# Side-chain swaps in a nanobody against a bacterial MnmC-like methyltransferase domain-containing protein

The target was a bacterial MnmC-like methyltransferase domain-containing protein: MKSFKIDQVLTDDGSFTIRHPVYDEEFHSKTGARRETLELYMKASGYSEHLQNCHNPIGILDVGLGLGYNALMTIEFWMQSPGLTDLHMLSLEHTEALVEALTDPETAWKEGWSHEWKLWSQELKKNSASHWSCKLTHPLTGKTLYWSTQVGDARDANFEGCAFDFIWQDAFSSKKNPELWTPEWFSKIARASKPEVSLVTYSVARLVRDNLEAATWKQGRSVLRGLLLLTSRPSSRRPRAGAEAAAAGRAFGRRSSRPAPRGA

The starting nanobody, numbered sequentially rather than by an antibody scheme, was: EVQVVESGGGLVQPGGSLRLSCAASGFSVPFSKLMLGWYRQAPGNQHERVAIINWDGHGWYPDSVKGRFTISRDNAKNTGYLQMNSLKSEDTAVYYCAAASYSDLGIAYWGQGTQVTVSS

Computed backbone of the complex, before any changes:
């Protein structure tokens, strides 16, 4: 039997951080309140406004698919938008059992979900041990959702062909997933993103801000109806011409840090 | 059974106005959860989207009609509307209402169409 126990683990509060009030606490006790917080996230991040004004395909990195709330609210806002622009969303998830549970119609945490969320979540199909995807076409506009989920260590994620407009950086806390809050991680996702990308997170911790700065992100904040989010954008472009040539002679590529200093 | 029925078409002078209505019923979800669209087709042409409204009332229009056409809805009457002002001869077409519920994964239901003719 393949019945999973995620509902019991969520009920027993072992597997997920309860200190993130948007996902665990509101899922179990207050579906309506959790929904309002998710809607504010989509508005305060600038995503809702972007949907109204964009003319190019929209790229989104969803760091930590988890129970699927950010991904499904992202899809809902896009589906509700009358605009014509395609959505490309890449979700990262370490644990395949969570992706399996998300696609299973009997999964208990989906009980309070809308019919639409249940249908959309069930469209993901397994392509390999590490990759799930689906494609959905909007009935009135003809625009298309391309949703991929990569399973495994997010640091090994393949961003080839990606160009993100938004990054939902709402993985587990830095205590549980420290590897996804490092300057190295933030540099990696910046390189896969458009120049105008916004990285958005509920975390306003000093360590997170310092690591974003070390990875050359420029910090900002978004406040809407009392919701405070850290919203960050890459710093201005590196100098071109002469400064870049001098840096290439000293810093680029030939760093002592590039090889394996570790002595393995 | 799902029904989508347009009304309000007719003959109008250039510069005039018409209001089209779209009655939708028989969906498995309340009318307030539908997305509505208006499309038009002149003889020999493809369908053109001329207005779309989501359930919160936000609308979209192509440049050819923006500022002249307004889509709206009255959820209490299960009816959508297309207000067409400053009509031009190139607005002459059969106008179709379409309604969709996302619960049917991409299925849109169309009416039979209503003729709008703009002629002096």
């Amino acid at each position: 039997m393949k019945s999973f126990k995620i509902d019991q683990v969520l009920t027993d509060d072992g597997s997920f951080t309860i200190r993130h009030p948007v996902y665990d606490e509101e899922f179990h006790s207050k579906t309506g309140a959790r929904r309002e917080t998710l809607e504010l996230y989509m508005k305060a991040s600038g995503y809702s406004e972007h949907l109204q004004n964009c003319h190019n395909p929209i790229g989104i990195l969803d760091v930590g698919l988890g129970l699927g709330y950010n991904a499904l609210m992202t899809i809902e806002f896009w589906m509700q938008s009358p605009g014509l622009t395609d959505l490309h969303m890449l979700s990262l998830e370490h644990t395949e059992a969570l992706v399996e549970a998300l696609t299973d119609p009997e999964t208990a945490w989906k009980e309070g979900w809308s019919h639409e969320w249940k249908l959309w979540s069930q469209e993901l199909k397994k392509n390999s041990a590490s990759h799930w995807s689906c494609k959905l076409t909007h009935p009135l506009t003809g625009k298309t959702l391309y949703w991929s989920t990569q399973v495994g260590d997010a640091r090994d994620a393949n961003f080839e062909g990606c160009a993100f407009d938004f990054i939902w950086q709402d993985a587990f806390s830095s205590k549980k997933n420290p590897e996804l809050w490092t300057p190295e991680w933030f540099s990696k996702i910046a390189r896969a993103s458009k120049p105008e990308v916004s990285l958005v997170t509920y975390s306003v911790a000093r360590l997170v801000r310092d690591n974003l700065e070390a990875a050359t992100w420029k910090q900002g904040r978004s406040v809407l109806r009392g919701l405070l989010l850290l919203t960050s954008r890459p710093s201005s472009r590196r100098p071109r011409a002469g400064a870049e040539a001098a840096a290439a002679g000293r810093a680029f590529g030939r760093r002592s840090s590039r090889p394996a200093p570790r002595g393995a | 059974e799902v029904q989508v029925v347009e009304s309000g078409g007719g003959l109008v002078q250039p510069g005039g106005s018409l209001r089209l209505s779209c009655a939708a019923s028989g969906f498995s979800v309340p009318f307030s959860k539908l997305m509505l669209g208006w499309y038009r087709q002149a003889p020999g042409n493809q369908h053109e989207r001329v207005a779309i409204i989501n359930w919160d009332g936000h609308g979209w229009y192509p440049d050819s009609v923006k500022g002249r056409f307004t889509i709206s809805r009255d959820n209490a009457k299960n009816t959508g509307y297309l207000q067409m002002n400053s009509l031009k001869s190139e607005d002459t077409a059969v106008y179709y209402c379409a309604a969709a519920s996302y619960s049917d994964l991409g299925i849109a239901y169309w009416g039979q169409g209503t003729q709008v003719t703009v002629s002096s």

All structures and changes in binding described here came from computation, and none was measured.

## Step 1: p.Tyr102Leu

The swap p.Tyr102Leu was a predicted gain for binding. In the binder's CDR3, Tyr102 had rested against target Met79, Glu116 and Trp120 and hydrogen-bonded to the Met79 backbone. Leucine gave up that bond but kept the same neighbours, suggesting that a compact hydrophobic fit mattered more here than the hydroxyl. This variant became the parent sequence, the basis for further swaps.

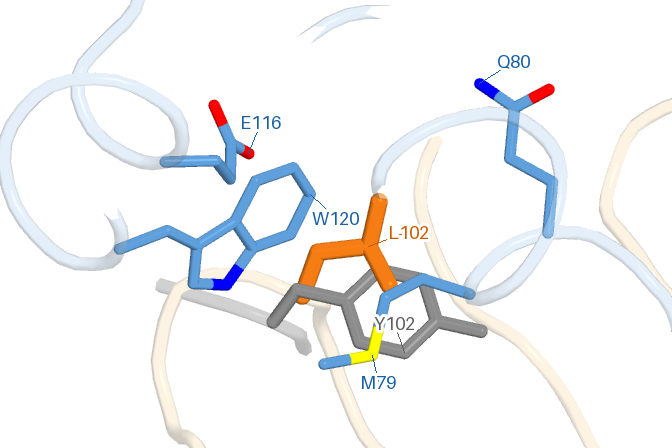
The p.Tyr102Leu site, with the old side chain in gray overlaid on the new pose, the new one in orange, and target Met79, Gln80, Glu116 and Trp120 in blue. The close-ups each come from a single predicted structure, whose polar contacts are dashed; the text counts only contacts that most of the models share.

## Step 2: p.Ala108Val

For this binder, p.Ala108Val hindered predicted binding. Alanine in CDR3 had touched target Pro139, and valine reached Leu140 too. However, the pose shifted, and binder Asn54 lost its hydrogen bond to the target Gln80 backbone, although binder Ser103 gained one to target His115. The extra bulk may have displaced the nanobody, and Ala108 stayed.

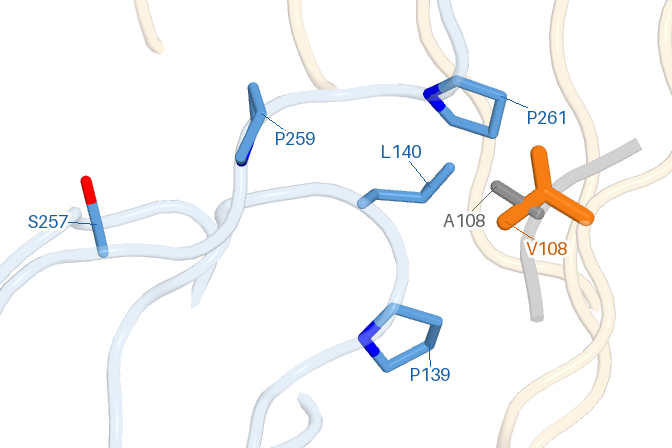
The p.Ala108Val site beside target Pro139 and Leu140.

## Step 3: p.Leu102Val

Introduced into this binder, p.Leu102Val was a setback for modelled binding. Valine still met target Glu116 and Trp120 but no longer touched Met79. Being a carbon shorter, it probably could not span the patch, so leucine was kept.

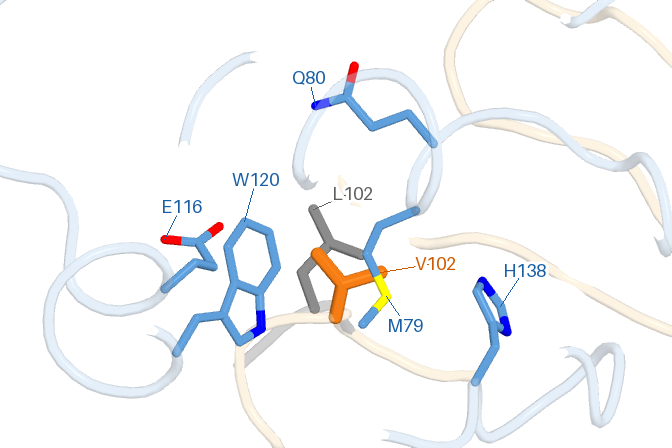
The p.Leu102Val site with target Met79, Glu116 and Trp120.

## Step 4: p.Ala100Arg

Consider p.Ala100Arg. It badly hurt predicted binding and was dropped. The small CDR3 alanine had nestled against target Pro139 and Leu140. With arginine, the complex could not be modelled reliably, so there were no new contacts to interpret. A long, charged side chain plausibly had no room against that nonpolar stretch of loop.

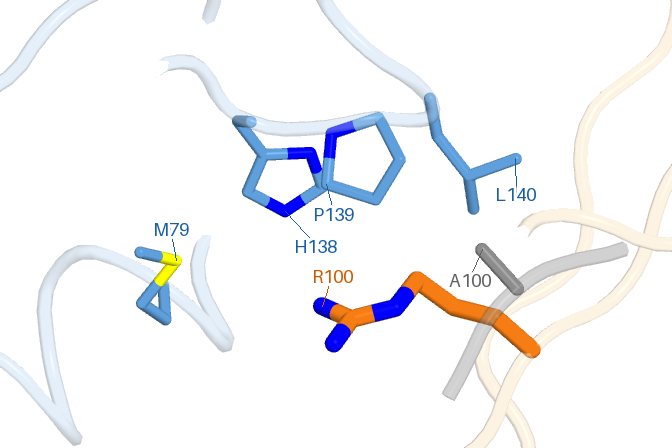
The p.Ala100Arg site with target His138, Pro139 and Leu140.

## Step 5: p.Leu102Arg

The swap p.Leu102Arg was a large loss for computed binding. Arginine formed a salt bridge with target Glu116 but abandoned Met79 and Trp120, and the binder moved. The charge pair apparently could not repay the lost hydrophobic contact, and Leu102 again remained.

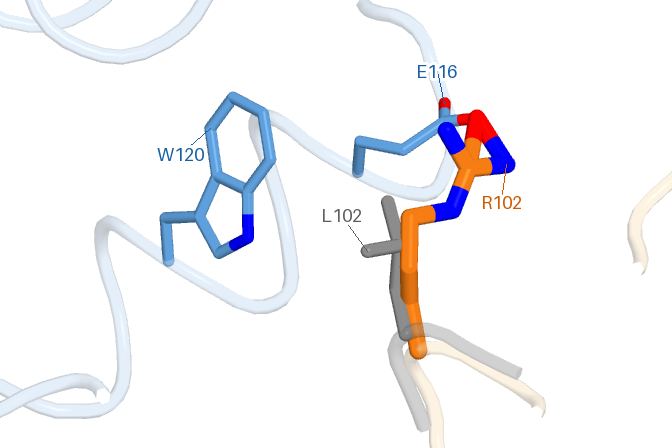
An overlay of p.Leu102Arg near target Glu116 and Trp120.

## Step 6: p.Ile52Tyr

For this binder, p.Ile52Tyr was predicted to hinder binding. In CDR2, isoleucine had lain against target Pro82, Leu140 and Thr141. Tyrosine kept Pro82 and Leu140 but traded Thr141 for His138 as the pose changed. Its ring may have been too bulky for the space between these target loops, and isoleucine was retained.

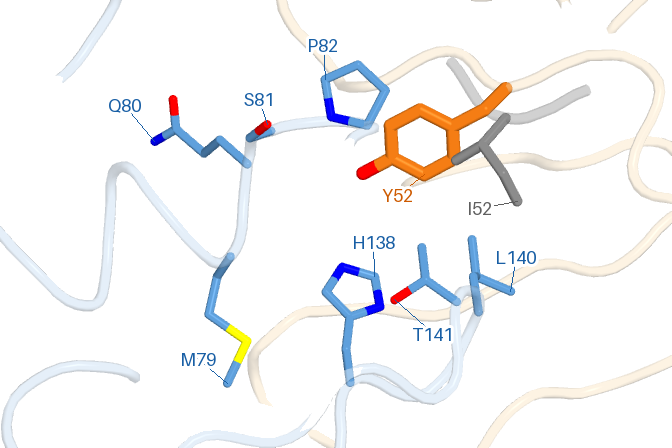
The p.Ile52Tyr site among target Pro82, His138, Leu140 and Thr141.

## Step 7: p.His58Leu

Introduced into CDR2, p.His58Leu was an improvement for predicted binding. Histidine had only grazed target Gln52 and Pro82, whereas leucine settled against both. The binder's framework Tyr39 also gained close contact with target Leu140. A nonpolar side chain likely suited the proline ring better than a polar imidazole did, and Leu58 joined the parent sequence.

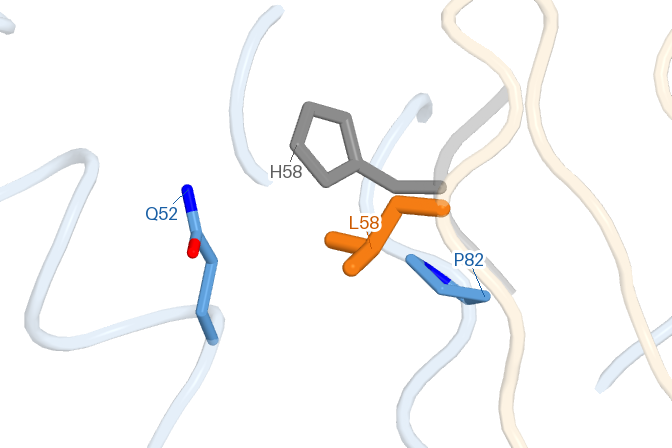
The p.His58Leu site beside target Gln52 and Pro82.

## Step 8: p.Gly59Thr

Next came p.Gly59Thr. It left predicted binding about the same. Like glycine, threonine at this CDR2 position merely brushed target Pro82, so its added atoms seemed to offer little. Binder Ile52 lost contact with target Leu140, and binder Asn54 with target Pro82, at no evident cost. The parent sequence was unchanged.

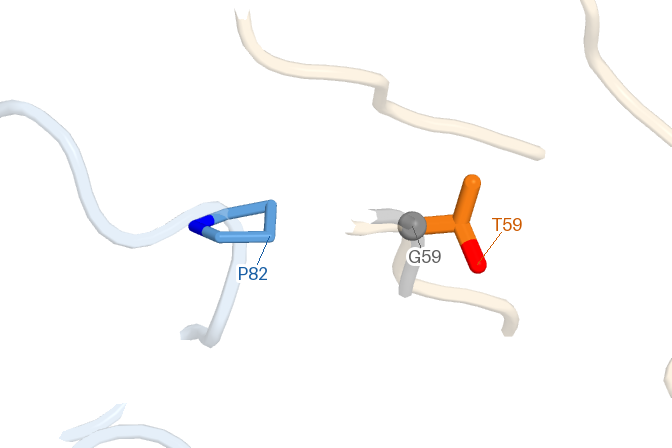
The p.Gly59Thr site near target Pro82.

## Step 9: p.Met35Tyr

The swap p.Met35Tyr was a large predicted loss for binding and was discarded. In CDR1, methionine had leaned on target Gln80 and His138. Tyrosine kept these, added Met79 and Leu140, and hydrogen-bonded to the Met79 and Gln80 backbones. Elsewhere, binder Tyr39 lost its packing against target Leu140, as did binder Trp60 against target Gly83. The rigid ring may have gained its contacts at the expense of the surrounding fit.

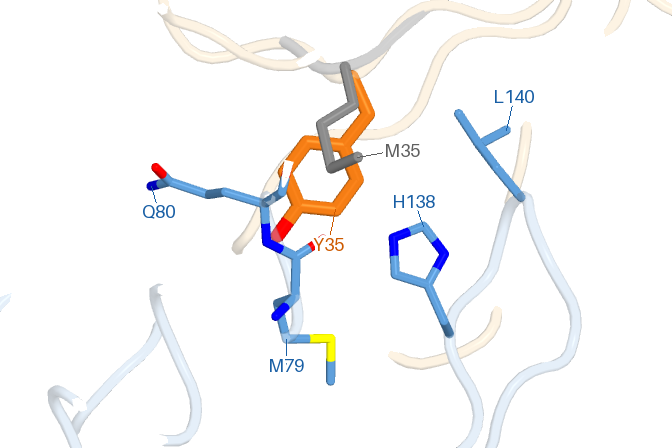
An overlay of p.Met35Tyr with target Met79, Gln80, His138 and Leu140.

## Step 10: p.Asp56Phe

For this binder, p.Asp56Phe greatly hindered modelled binding. The CDR2 aspartate had no stable partner on the target. Phenylalanine reached target Gln80, while binder Tyr39 stopped nestling against target Leu140. These modest changes did not explain so large a drop, and Asp56 stayed.

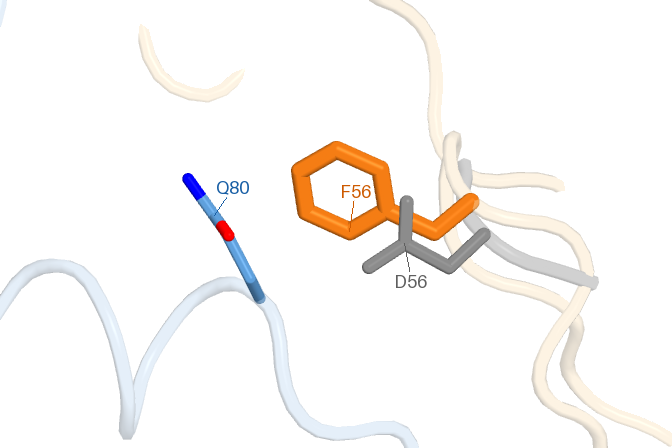
The p.Asp56Phe site beside target Gln80.

## Step 11: p.Gly106Met/p.Ile107Tyr

Introduced together into CDR3, p.Gly106Met/p.Ile107Tyr made a roughly neutral change for predicted binding. Both original residues had skimmed target Pro139. In the shifted pose, methionine found no lasting contact and tyrosine lay against target Arg255. The added bulk brought no net benefit, and the pair was set aside.

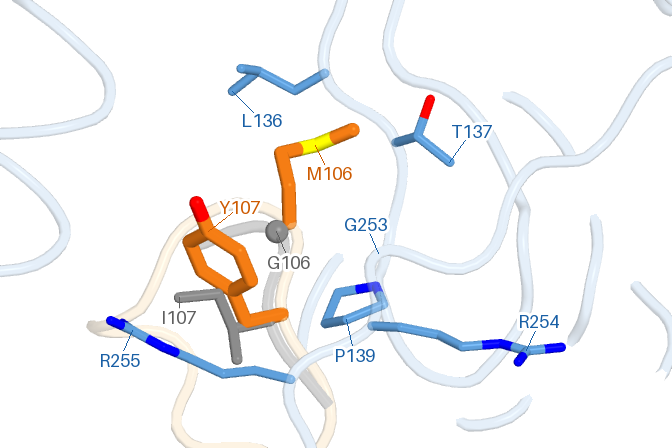
An overlay of p.Gly106Met/p.Ile107Tyr with target Leu136, Pro139 and Arg255.

## Step 12: p.Gly37Ala/p.Leu105His

Take p.Gly37Ala/p.Leu105His. The pair sharply hurt computed binding and was not kept. In CDR1, alanine firmed up glycine's faint contact with target Leu140. In CDR3, histidine lost leucine's hold on target Leu119, Glu123 and Leu136. Binder Tyr39 and Ile52 also lost packing against target Leu140, and binder Asn54 against target Pro82. Crowding at Leu140, the vacated leucine patch or both could have been responsible, as neither swap was tried alone.

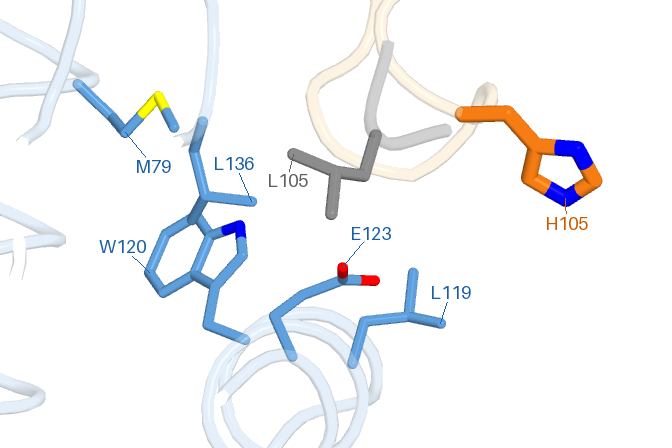
The p.Leu105His site with target Leu119, Glu123 and Leu136.

## Step 13: p.Met35Tyr/p.Trp55Thr

The pair p.Met35Tyr/p.Trp55Thr was a loss for predicted binding, leaving the parent sequence as it was. Binder Tyr35 repeated its step 9 contacts and added a further hydrogen bond to target Gln80. In CDR2, threonine bonded to Gln80 as tryptophan had, but no longer lay against it. Binder Tyr39, Asn54 and Leu58 also lost some packing. The drop was milder than with Tyr35 alone, hinting that a smaller residue at 55 partly accommodated the tyrosine.

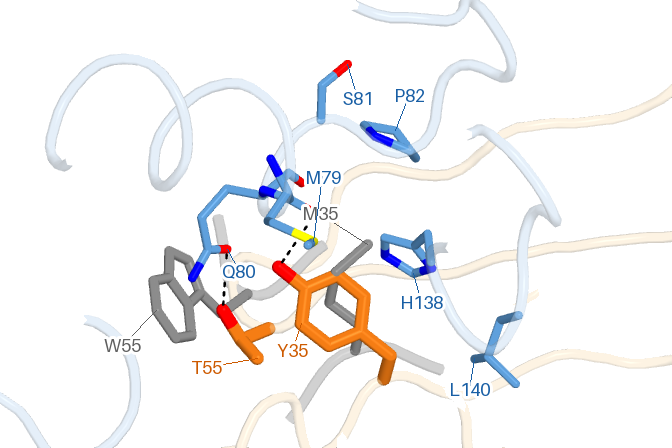
The p.Met35Tyr/p.Trp55Thr sites with target Met79, Gln80, His138 and Leu140.

## Step 14: p.Trp55Met/p.Gly59Arg

For this binder, p.Trp55Met/p.Gly59Arg helped predicted binding, and both CDR2 swaps entered the parent sequence. Methionine stayed against target Gln80 without tryptophan's hydrogen bond, while arginine, like glycine, scarcely met target Pro82. Binder Trp60 lost contact with target Gly83. The contacts did not account for the gain, and neither swap could be credited separately.

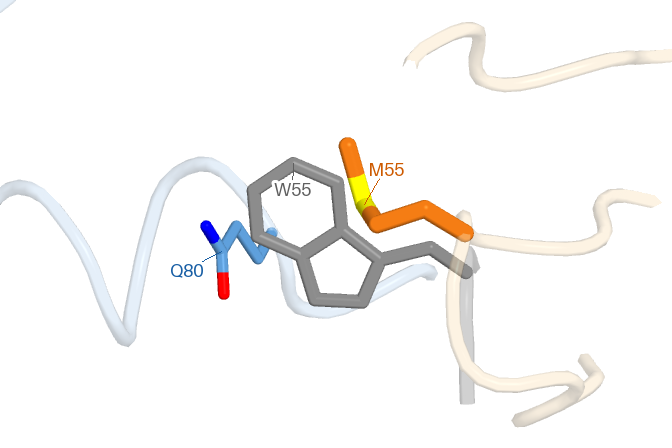
The p.Trp55Met site beside target Gln80.

## Step 15: p.Leu105Asn

Introduced into this binder, p.Leu105Asn was an essentially neutral change for modelled binding. Asparagine kept target Leu119 but let go of Glu123 and Leu136, while binder Trp60 regained target Gly83. This CDR3 position thus seemed to tolerate a small polar residue, a caution against blaming step 12 on the loss of leucine alone. Leu105 was retained.

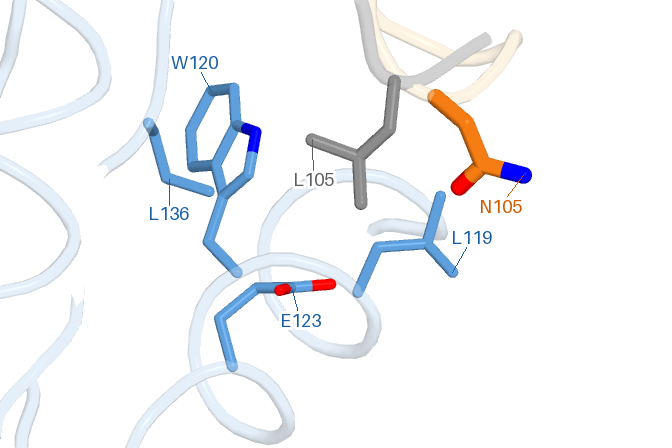
The p.Leu105Asn site with target Leu119, Trp120, Glu123 and Leu136.

## Step 16: p.Ile107Leu

Consider p.Ile107Leu. It did not appreciably change predicted binding. Both isomers made only glancing contact with target Pro139, so moving a methyl branch at this edge of CDR3 probably mattered little. Ile107 stayed.

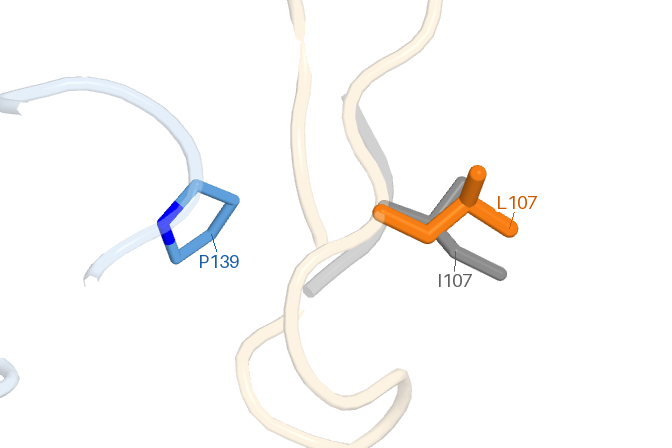
The p.Ile107Leu site near target Pro139.

## What the predictions favored

The best design was the parent sequence from step 14, carrying p.Trp55Met/p.His58Leu/p.Gly59Arg/p.Tyr102Leu. Its interface was modelled with confidence, and it was predicted to bind far better than the starting nanobody.

Its sequence was: EVQVVESGGGLVQPGGSLRLSCAASGFSVPFSKLMLGWYRQAPGNQHERVAIINMDGLRWYPDSVKGRFTISRDNAKNTGYLQMNSLKSEDTAVYYCAAASLSDLGIAYWGQGTQVTVSS

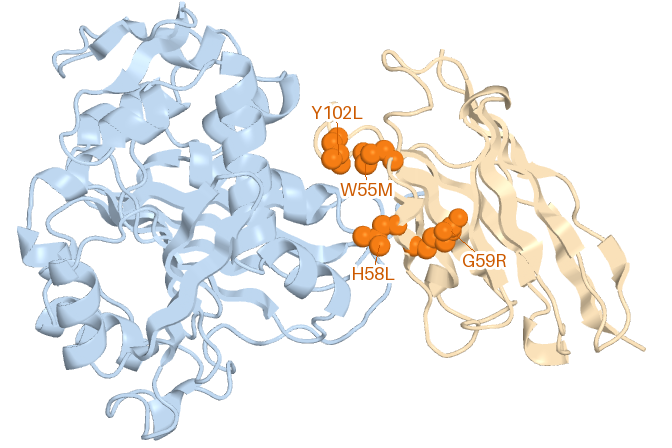
The whole final complex, with the target in pale blue, the binder in pale orange and the side chains that differ from the start as orange spheres.

The predictions favored a largely hydrophobic binder surface fitted to the target loops around Pro82 and Leu140 and the helix bearing Trp120. Binder Ile52, Leu58 and Trp60 surrounded target Pro82, while binder Met35, Asn54 and Met55 met target Gln80. Framework Tyr39 and Arg49 hydrogen-bonded to the target backbone around Leu140, and binder Ser103 and Leu105 lay along the helix.

Side-chain size appeared to matter as much as hydrophobicity. On the binder, the predictions preferred leucine at 102 to span target Met79 and Trp120, aliphatic residues at 52 and 58, flexible methionine at 35, and small alanines at 100 and 108 against target Pro139. Met55 and Arg59 were supported only as a pair, and position 107 seemed permissive.

They disfavored arginine at binder positions 100 and 102, valine at 102 and 108, and the aromatic replacements at 35, 52 and 56. Extra hydrogen bonds or a salt bridge brought no predicted advantage when existing nonpolar packing was lost along the way.